# Binding a Bacteroidota thioesterase with a minibinder

This site on a Bacteroidota thioesterase poses a mixed chemical problem. Its strands expose aromatic and aliphatic side chains, while an adjoining loop carries lysines, an asparagine and an arginine. A binder must cover the greasy surface while replacing the hydrogen bonds that polar groups lose when water is displaced.

Target sequence: MKEFTSNITVQPEHIDYLQHVNNIQYVSWVQDIAIAHWEDAVTPTINKNYFWVLLEHHITYKKPGFLNDVIEVKTYIKENSGVTSKRIVEFYNKKTQTLLASSITTWCLFNQITKKPNRITPEIMNCFK

Starting minibinder, 63 residues: SNPFEGIAAFKLGGYEVLVLRNLETETFIVYMIREDSPDNDIAYEKEYDSPEELVRKFFERFR

Backbone model:
């Protein structure tokens, strides 16, 4: 549906001993942009009433990232199914448009008060259209 | 705060099946939710003390 984009400039703390972006760092960035997209899309009331639990994370590493690269991070909801949502995150070198890594994550929506799975409502779905 | 760590999600016979670890109680919980129900109808909710108990007892219910 609607795509959300942010930029990350690779800093020294992101680099492993081999002078490439650490593969674990991409996992952290996937969660960061998912949270940012959610907070950008929904009202404060919705944000307070629900939380997401990550169930599965599949990530593929294509090309290395390097210090000072600007990484264009793109994300969108691939599909929603009942209580779960599948999210795509893609990492591009902004200068070359080379795909560095991609992921698909599966999240479950939970009700903040009951602490139980909650069906993704039409109101929530519409925030991402 | 979120007390859960996700373990698995899969579909089984028209249900979404979710397996989570409850970090507060150190237990494992299984939810089954009908895929096409319009409500938050949780068809199955059970906590287990160990992964071994979960695997044995949960799958016995589907024989």
């Amino acid at each position: 549906m609607k795509e959300f984009t942010s930029n990350i400039t690779v800093q020294p703390e992101h680099i492993d001993y081999l002078q490439h972006v650490n593969n674990i760092q991409y996992v952290s960035w996937v969660q960061d942009i998912a949270i940012a997209h959610w907070e950008d899309a929904v009202t404060p009331t919705i944000n307070k009433n629900y939380f997401w639990v990550l169930l599965e994370h599949h990530i593929t590493y294509k090309k290395p990232g390097f210090l000072n690269d600007v990484i264009e991070v793109k994300t969108y909801i691939k599909e929603n199914s009942g209580v779960t949502s599948k999210r795509i995150v893609e990492f591009y070198n902004k200068k070359t448009q080379t795909l560095l890594a991609s992921s698909i994550t599966t999240w479950c929506l939970f009700n903040q008060i009951t602490k139980k799975p909650n069906r993704i409502t039409p109101e929530i779905m519409n925030c991402f259209k | 705060s979120n007390p859960f760590e996700g373990i698995a999600a899969f579909k089984l016979g028209g249900y979404e099946v979710l397996v989570l670890r409850n970090l507060e109680t150190e237990t494992f919980i299984v939810y089954m939710i009908r895929e096409d129900s319009p409500d938050n109808d949780i068809a199955y909710e059970k906590e287990y003390d160990s992964p071994e108990e979960l695997v044995r007892k949960f799958f016995e219910r589907f024989r």

All structures and binding outcomes here are computed predictions rather than measurements. Each variant is compared with the parent sequence, the best design up to that point, and every edit is to the binder.

## E16S, D39E and I42G

Predicted affinity for the E16S, D39E, I42G variant goes down. In the parent sequence, E16 hydrogen bonds to target V83 and T84, D39 makes a backbone hydrogen bond to target R119, and I42 rests on target K116. The variant cannot be placed reliably, so the responsible edit is unknown.

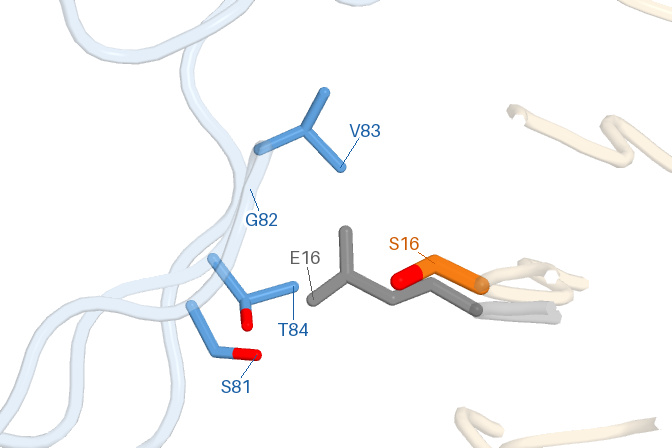
E16S near target V83 and T84, with the old side chain gray, the new one orange and target residues blue. The close-ups each come from a single predicted structure, whose polar contacts are dashed; only those that persist from model to model count as bonds in the text.

## L20F and S37G

With L20F and S37G, the interface is predicted to bind better. On the binder's second strand, F20 keeps leucine's contacts with target V53, L55 and F110 and also reaches C108. The larger ring plausibly fills this hydrophobic patch more fully, although S37G, which preserves a backbone hydrogen bond to target R119, may contribute. Both edits carry forward.

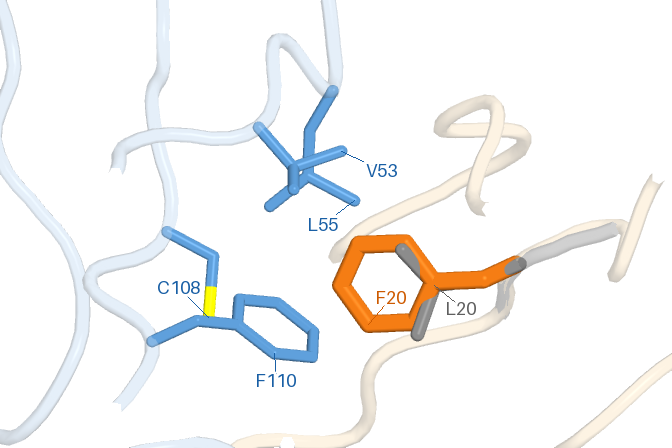
L20F among target V53, L55, C108 and F110.

## F20A, E35P and P38G

Against the parent sequence, the F20A, E35P, P38G variant is predicted to bind far more weakly. No dependable pose emerges. Alanine removes the ring from the hydrophobic patch, while the other edits may reshape the loop where binder E35 hydrogen bonds to target R119. Either change could be costly.

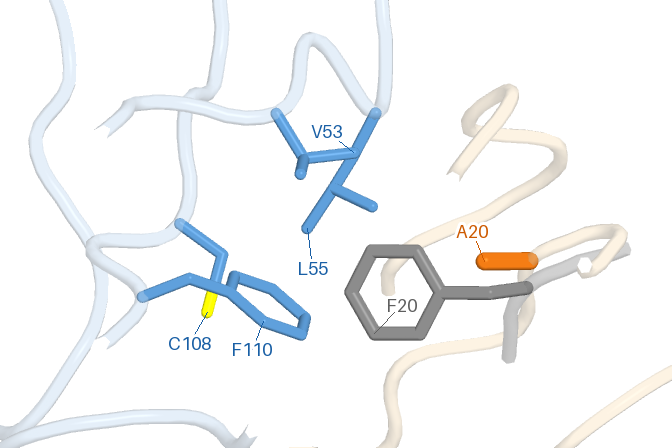
F20A among target V53, L55, C108 and F110.

## E16R, Y31M and G37F

Predicted affinity falls sharply with E16R, Y31M and G37F, and the pose becomes uncertain. Arginine reverses the charge beside target T84, methionine replaces a ring lying on target P117, and phenylalanine adds bulk near target R119. These effects cannot be separated.

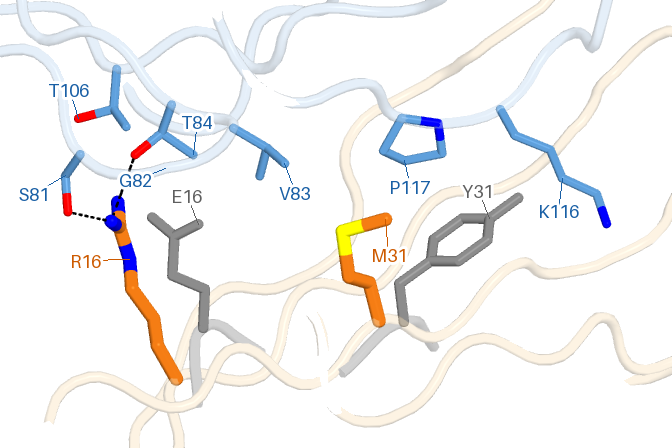
E16R and Y31M near target V83, T84, K116 and P117.

## A9E and I33L

With A9E and I33L, the modelled interface binds worse. Binder A9, on the first strand, sits against target L55, which glutamate only grazes, perhaps because a charge suits that surface poorly. On the third strand, L33 keeps isoleucine's contact with target V83 but loses P117.

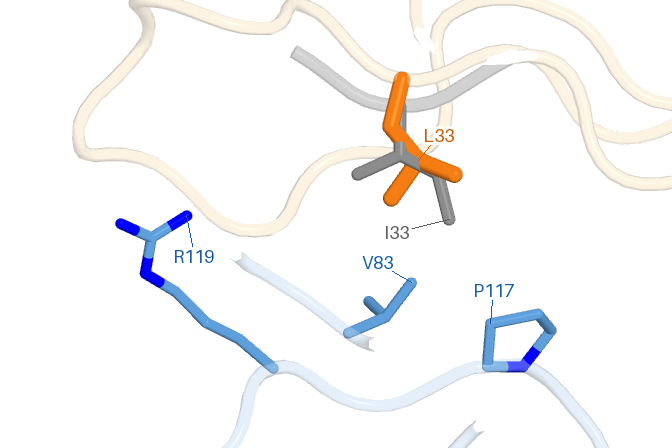
I33L beside target V83, P117 and R119.

## I33L and E47D

The I33L, E47D variant is expected to bind more weakly than the parent sequence. Here L33 leaves target V83 and P117 for R119. Binder position 47 makes no lasting contact before or after, so I33L is the likelier cause. Isoleucine branches at its beta carbon, a shape that generally suits strands better than leucine's.

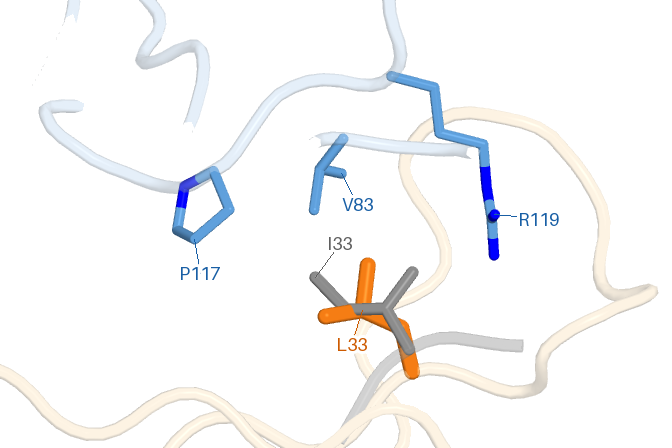
I33L with target V83, P117 and R119.

## Y31I and R34K

Predicted affinity drops steeply with Y31I and R34K. In the parent sequence, Y31 lies on target P117 and R34 hydrogen bonds through its backbone to target R119. Aromatic rings pair well with proline, so losing tyrosine may matter more, but there is no trustworthy pose to confirm this.

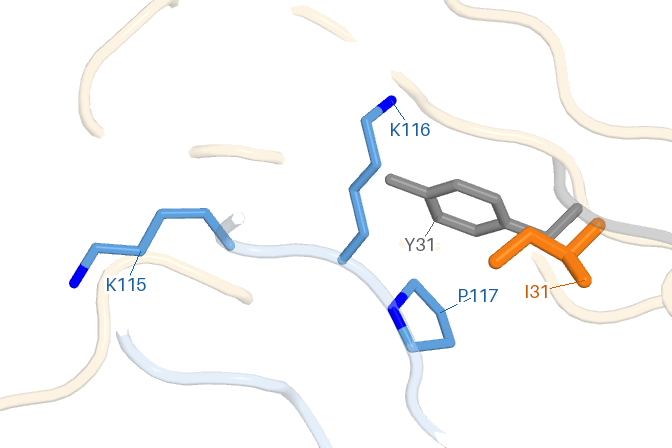
Y31I near target K115, K116 and P117.

## N2F and L18R

With N2F and L18R, the interface is computed to bind far worse, and its geometry is unresolved. Binder N2 normally touches target F51, and L18 touches target P117. Forcing arginine's charge into a largely nonpolar region is a likely penalty, though N2F may share the blame.

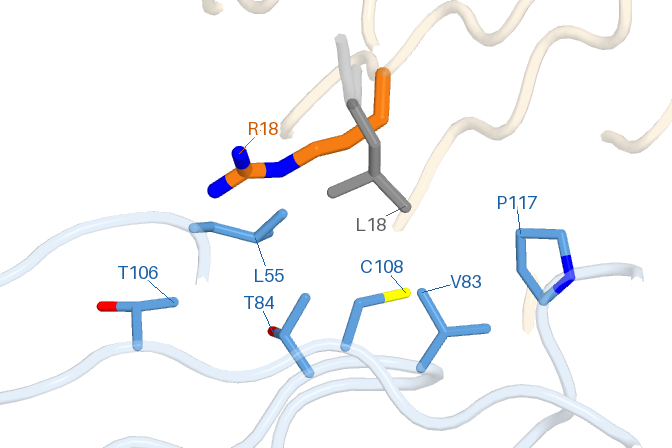
L18R near target L55, V83, C108 and P117.

## D36Q and E45N

Compared with the parent sequence, the D36Q, E45N variant has weaker predicted binding. Neutral asparagine cannot keep the salt bridge between binder E45 and target K116, a plausible cause. D36Q gives up only a glancing contact with target R119, although nearby binder D39 and N40 also lose contacts.

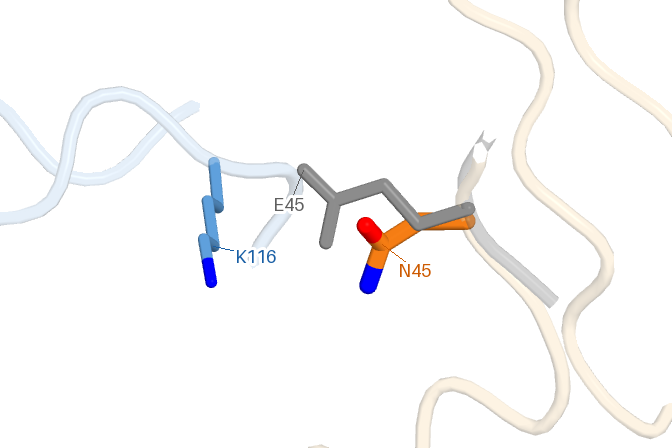
E45N beside target K116.

## E16V and R63Q

Predicted affinity stays about the same with E16V and R63Q. Valine gives up the hydrogen bonds to target V83 and T84, while binder position 63 remains off the interface. Those bonds may be worth little, or new contacts from binder F4 and Y31 may compensate.

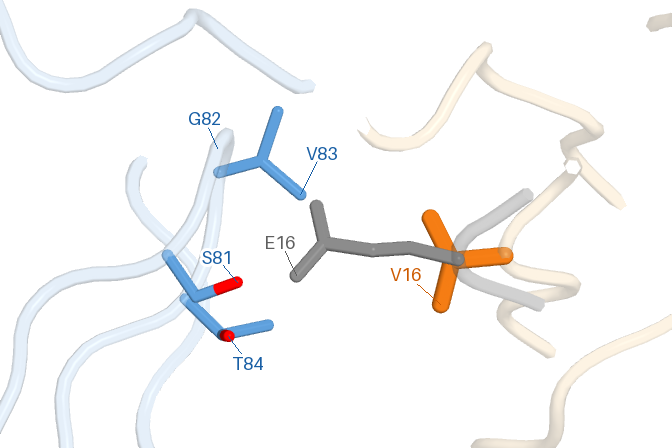
E16V near target S81, V83 and T84.

## I33G and D39P

With I33G and D39P, the modelled interface binds worse. Glycine has no side chain to cover target V83 and P117, and proline loses the backbone hydrogen bond to target R119. Binder N40 also loses its hydrogen bonds, suggesting that the disturbance spreads along the loop.

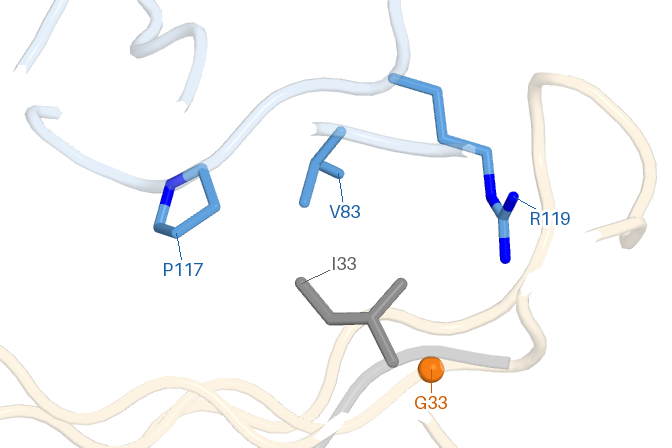
I33G beside target V83, P117 and R119.

## A9K, N40Y and I42L

The A9K, N40Y, I42L variant is predicted to bind more weakly than the parent sequence. Tyrosine still leans on target R119 but loses asparagine's hydrogen bonds to N118 and the R119 backbone. Binder K9 and L42 merely brush target L55 and K116, respectively. Any of these losses could contribute.

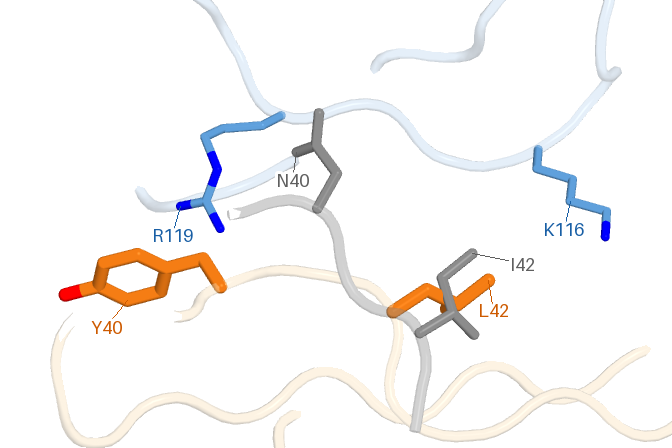
N40Y and I42L near target K116 and R119, with the old binder laid onto the new pose.

## A9V and P38T

Predicted affinity goes up with A9V and P38T. Valine keeps the contact with target L55 and extends to E56, while T38, like the proline it replaces, only skims target R119. A slightly larger, strand-favoring side chain at position 9 is the likelier explanation, though it is not tested alone. Both edits carry forward.

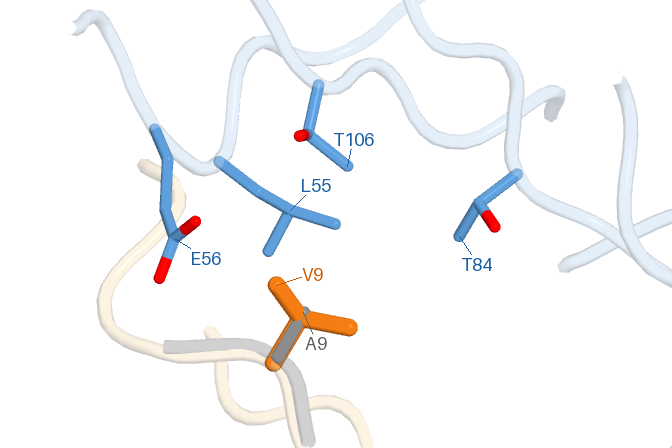
A9V near target L55, E56, T84 and T106.

## I33V and R34A

With I33V and R34A, the interface is predicted to bind about as well as before. Valine holds target V83 but loses P117, suggesting that beta branching matters more than that contact. Binder A34 keeps the hydrogen bond to target R119, which needs only the binder's backbone.

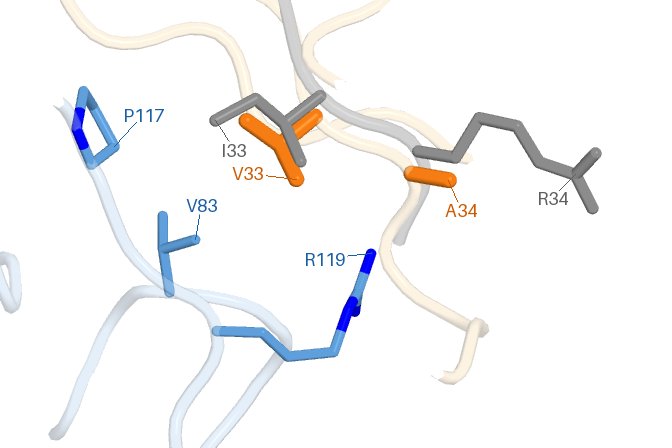
I33V and R34A beside target V83, P117 and R119.

## E5L, I33K and T38W

Against the parent sequence, the E5L, I33K, T38W variant has far weaker predicted binding. Binder positions 5 and 38 remain marginal contacts. Lysine gains hydrogen bonds to target S81 but leaves P117, and binder R34 loses its bond to target R119. The new bonds may not repay the cost of placing a charge against target V83.

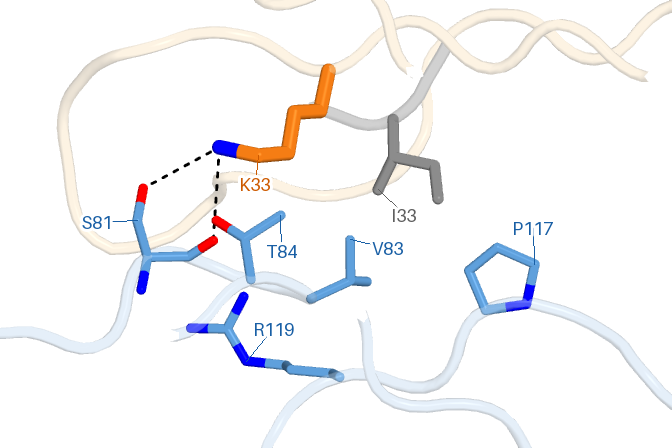
I33K near target S81, V83, T84 and P117.

## E26R and P51E

Predicted affinity is essentially unchanged by E26R and P51E. Neither binder position 26, on the third strand, nor 51, in the helix, steadily touches the target before or after, which probably explains why their charges matter little.

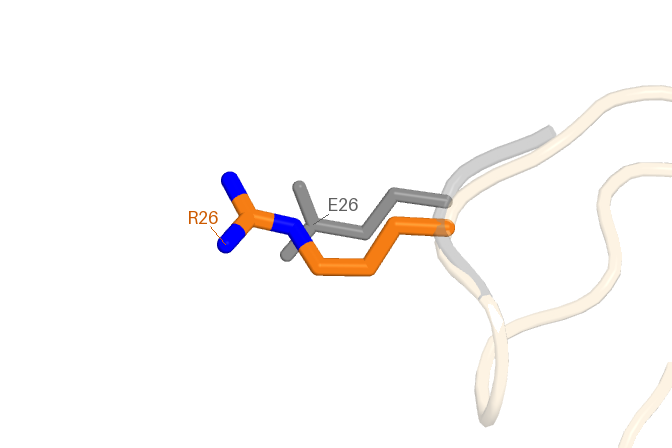
E26R, with no target residue close enough to draw.

## N2H, E16D and P51E

With N2H, E16D and P51E, the modelled interface binds better. Histidine keeps asparagine's contact with target F51 and adds V53. The shorter D16 loses its hydrogen bonds to target V83 and T84, and binder E51 stays off the interface. Wider coverage by the histidine ring may explain the gain, but no variant isolates it. All three edits carry forward.

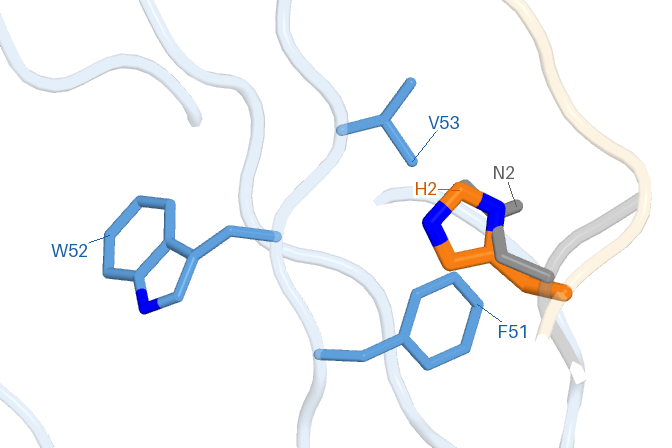
N2H beside target F51, W52 and V53.

## G13K and R61P

The G13K, R61P variant and the parent sequence are predicted to bind about equally. Neither the loop position 13 nor the helix position 61 engages the target in either design. Proline can disrupt a helix, but this one sits near the end of the binder.

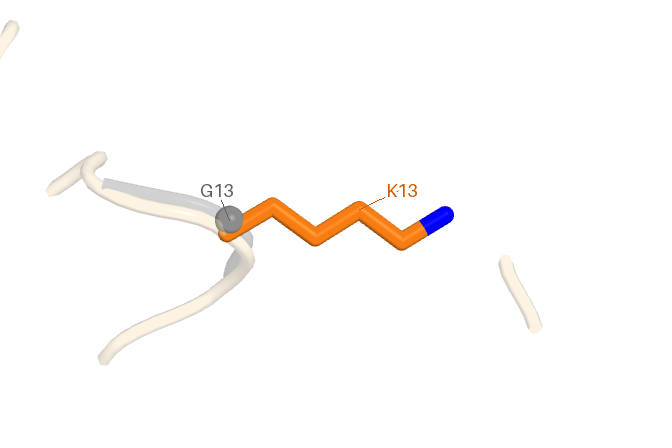
G13K, with no target residue close enough to draw.

## I7V, V19I and D49K

Predicted affinity stays about level with I7V, V19I and D49K. Binder position 7 loses a faint contact with target L55, position 19 keeps one, and position 49 has no stable partner, so the interface changes little.

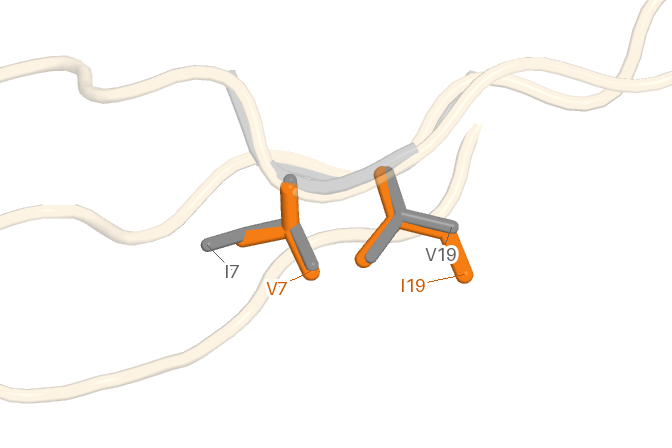
V19I and I7V, with no target residue close enough to draw.

## The resulting design

The best design overall carries N2H, A9V, E16D, L20F, S37G, P38T and P51E. Its interface is modelled with confidence, and its predicted binding is far better than that of the starting design.

Final sequence: SHPFEGIAVFKLGGYDVLVFRNLETETFIVYMIREDGTDNDIAYEKEYDSEEELVRKFFERFR

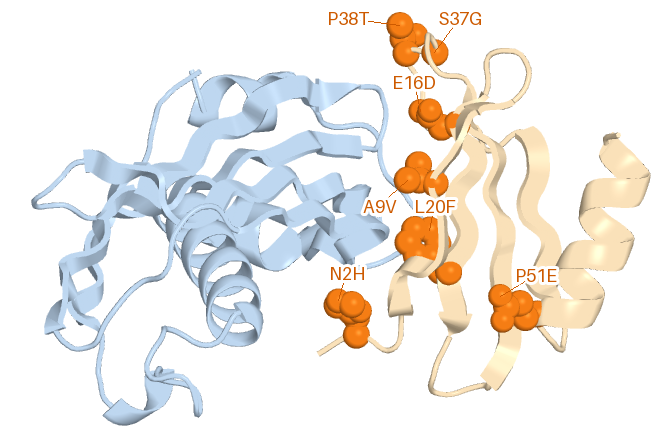
The final complex, with the target pale blue, the binder pale orange and side chains that differ from the start as orange spheres.

## What this target wants from a binder

The predictions favor broad coverage of the target's hydrophobic strands. Binder F4 and F20 supply aromatic rings over target V53 and F110, V9 places a small nonpolar group on target L55, and H2 covers target F51. Around target V83 and P117, they favor nonpolar L18, aromatic Y31, and isoleucine or valine at binder position 33.

Along the target's basic loop, the favored designs hold R119 through the backbone of binder residues 34, 37 and 39. They also keep asparagine at binder position 40 for hydrogen bonding, and I42 and acidic E45 against target K116. Binder position 16 appears able to do without its hydrogen bonds.

Predicted binding suffers in variants that remove the rings at binder positions 20 or 31, put charges at 9, 18 or 33, use leucine or glycine at 33, or replace D39, N40, I42 or E45. Because these edits all come in combinations, each preference remains an inference.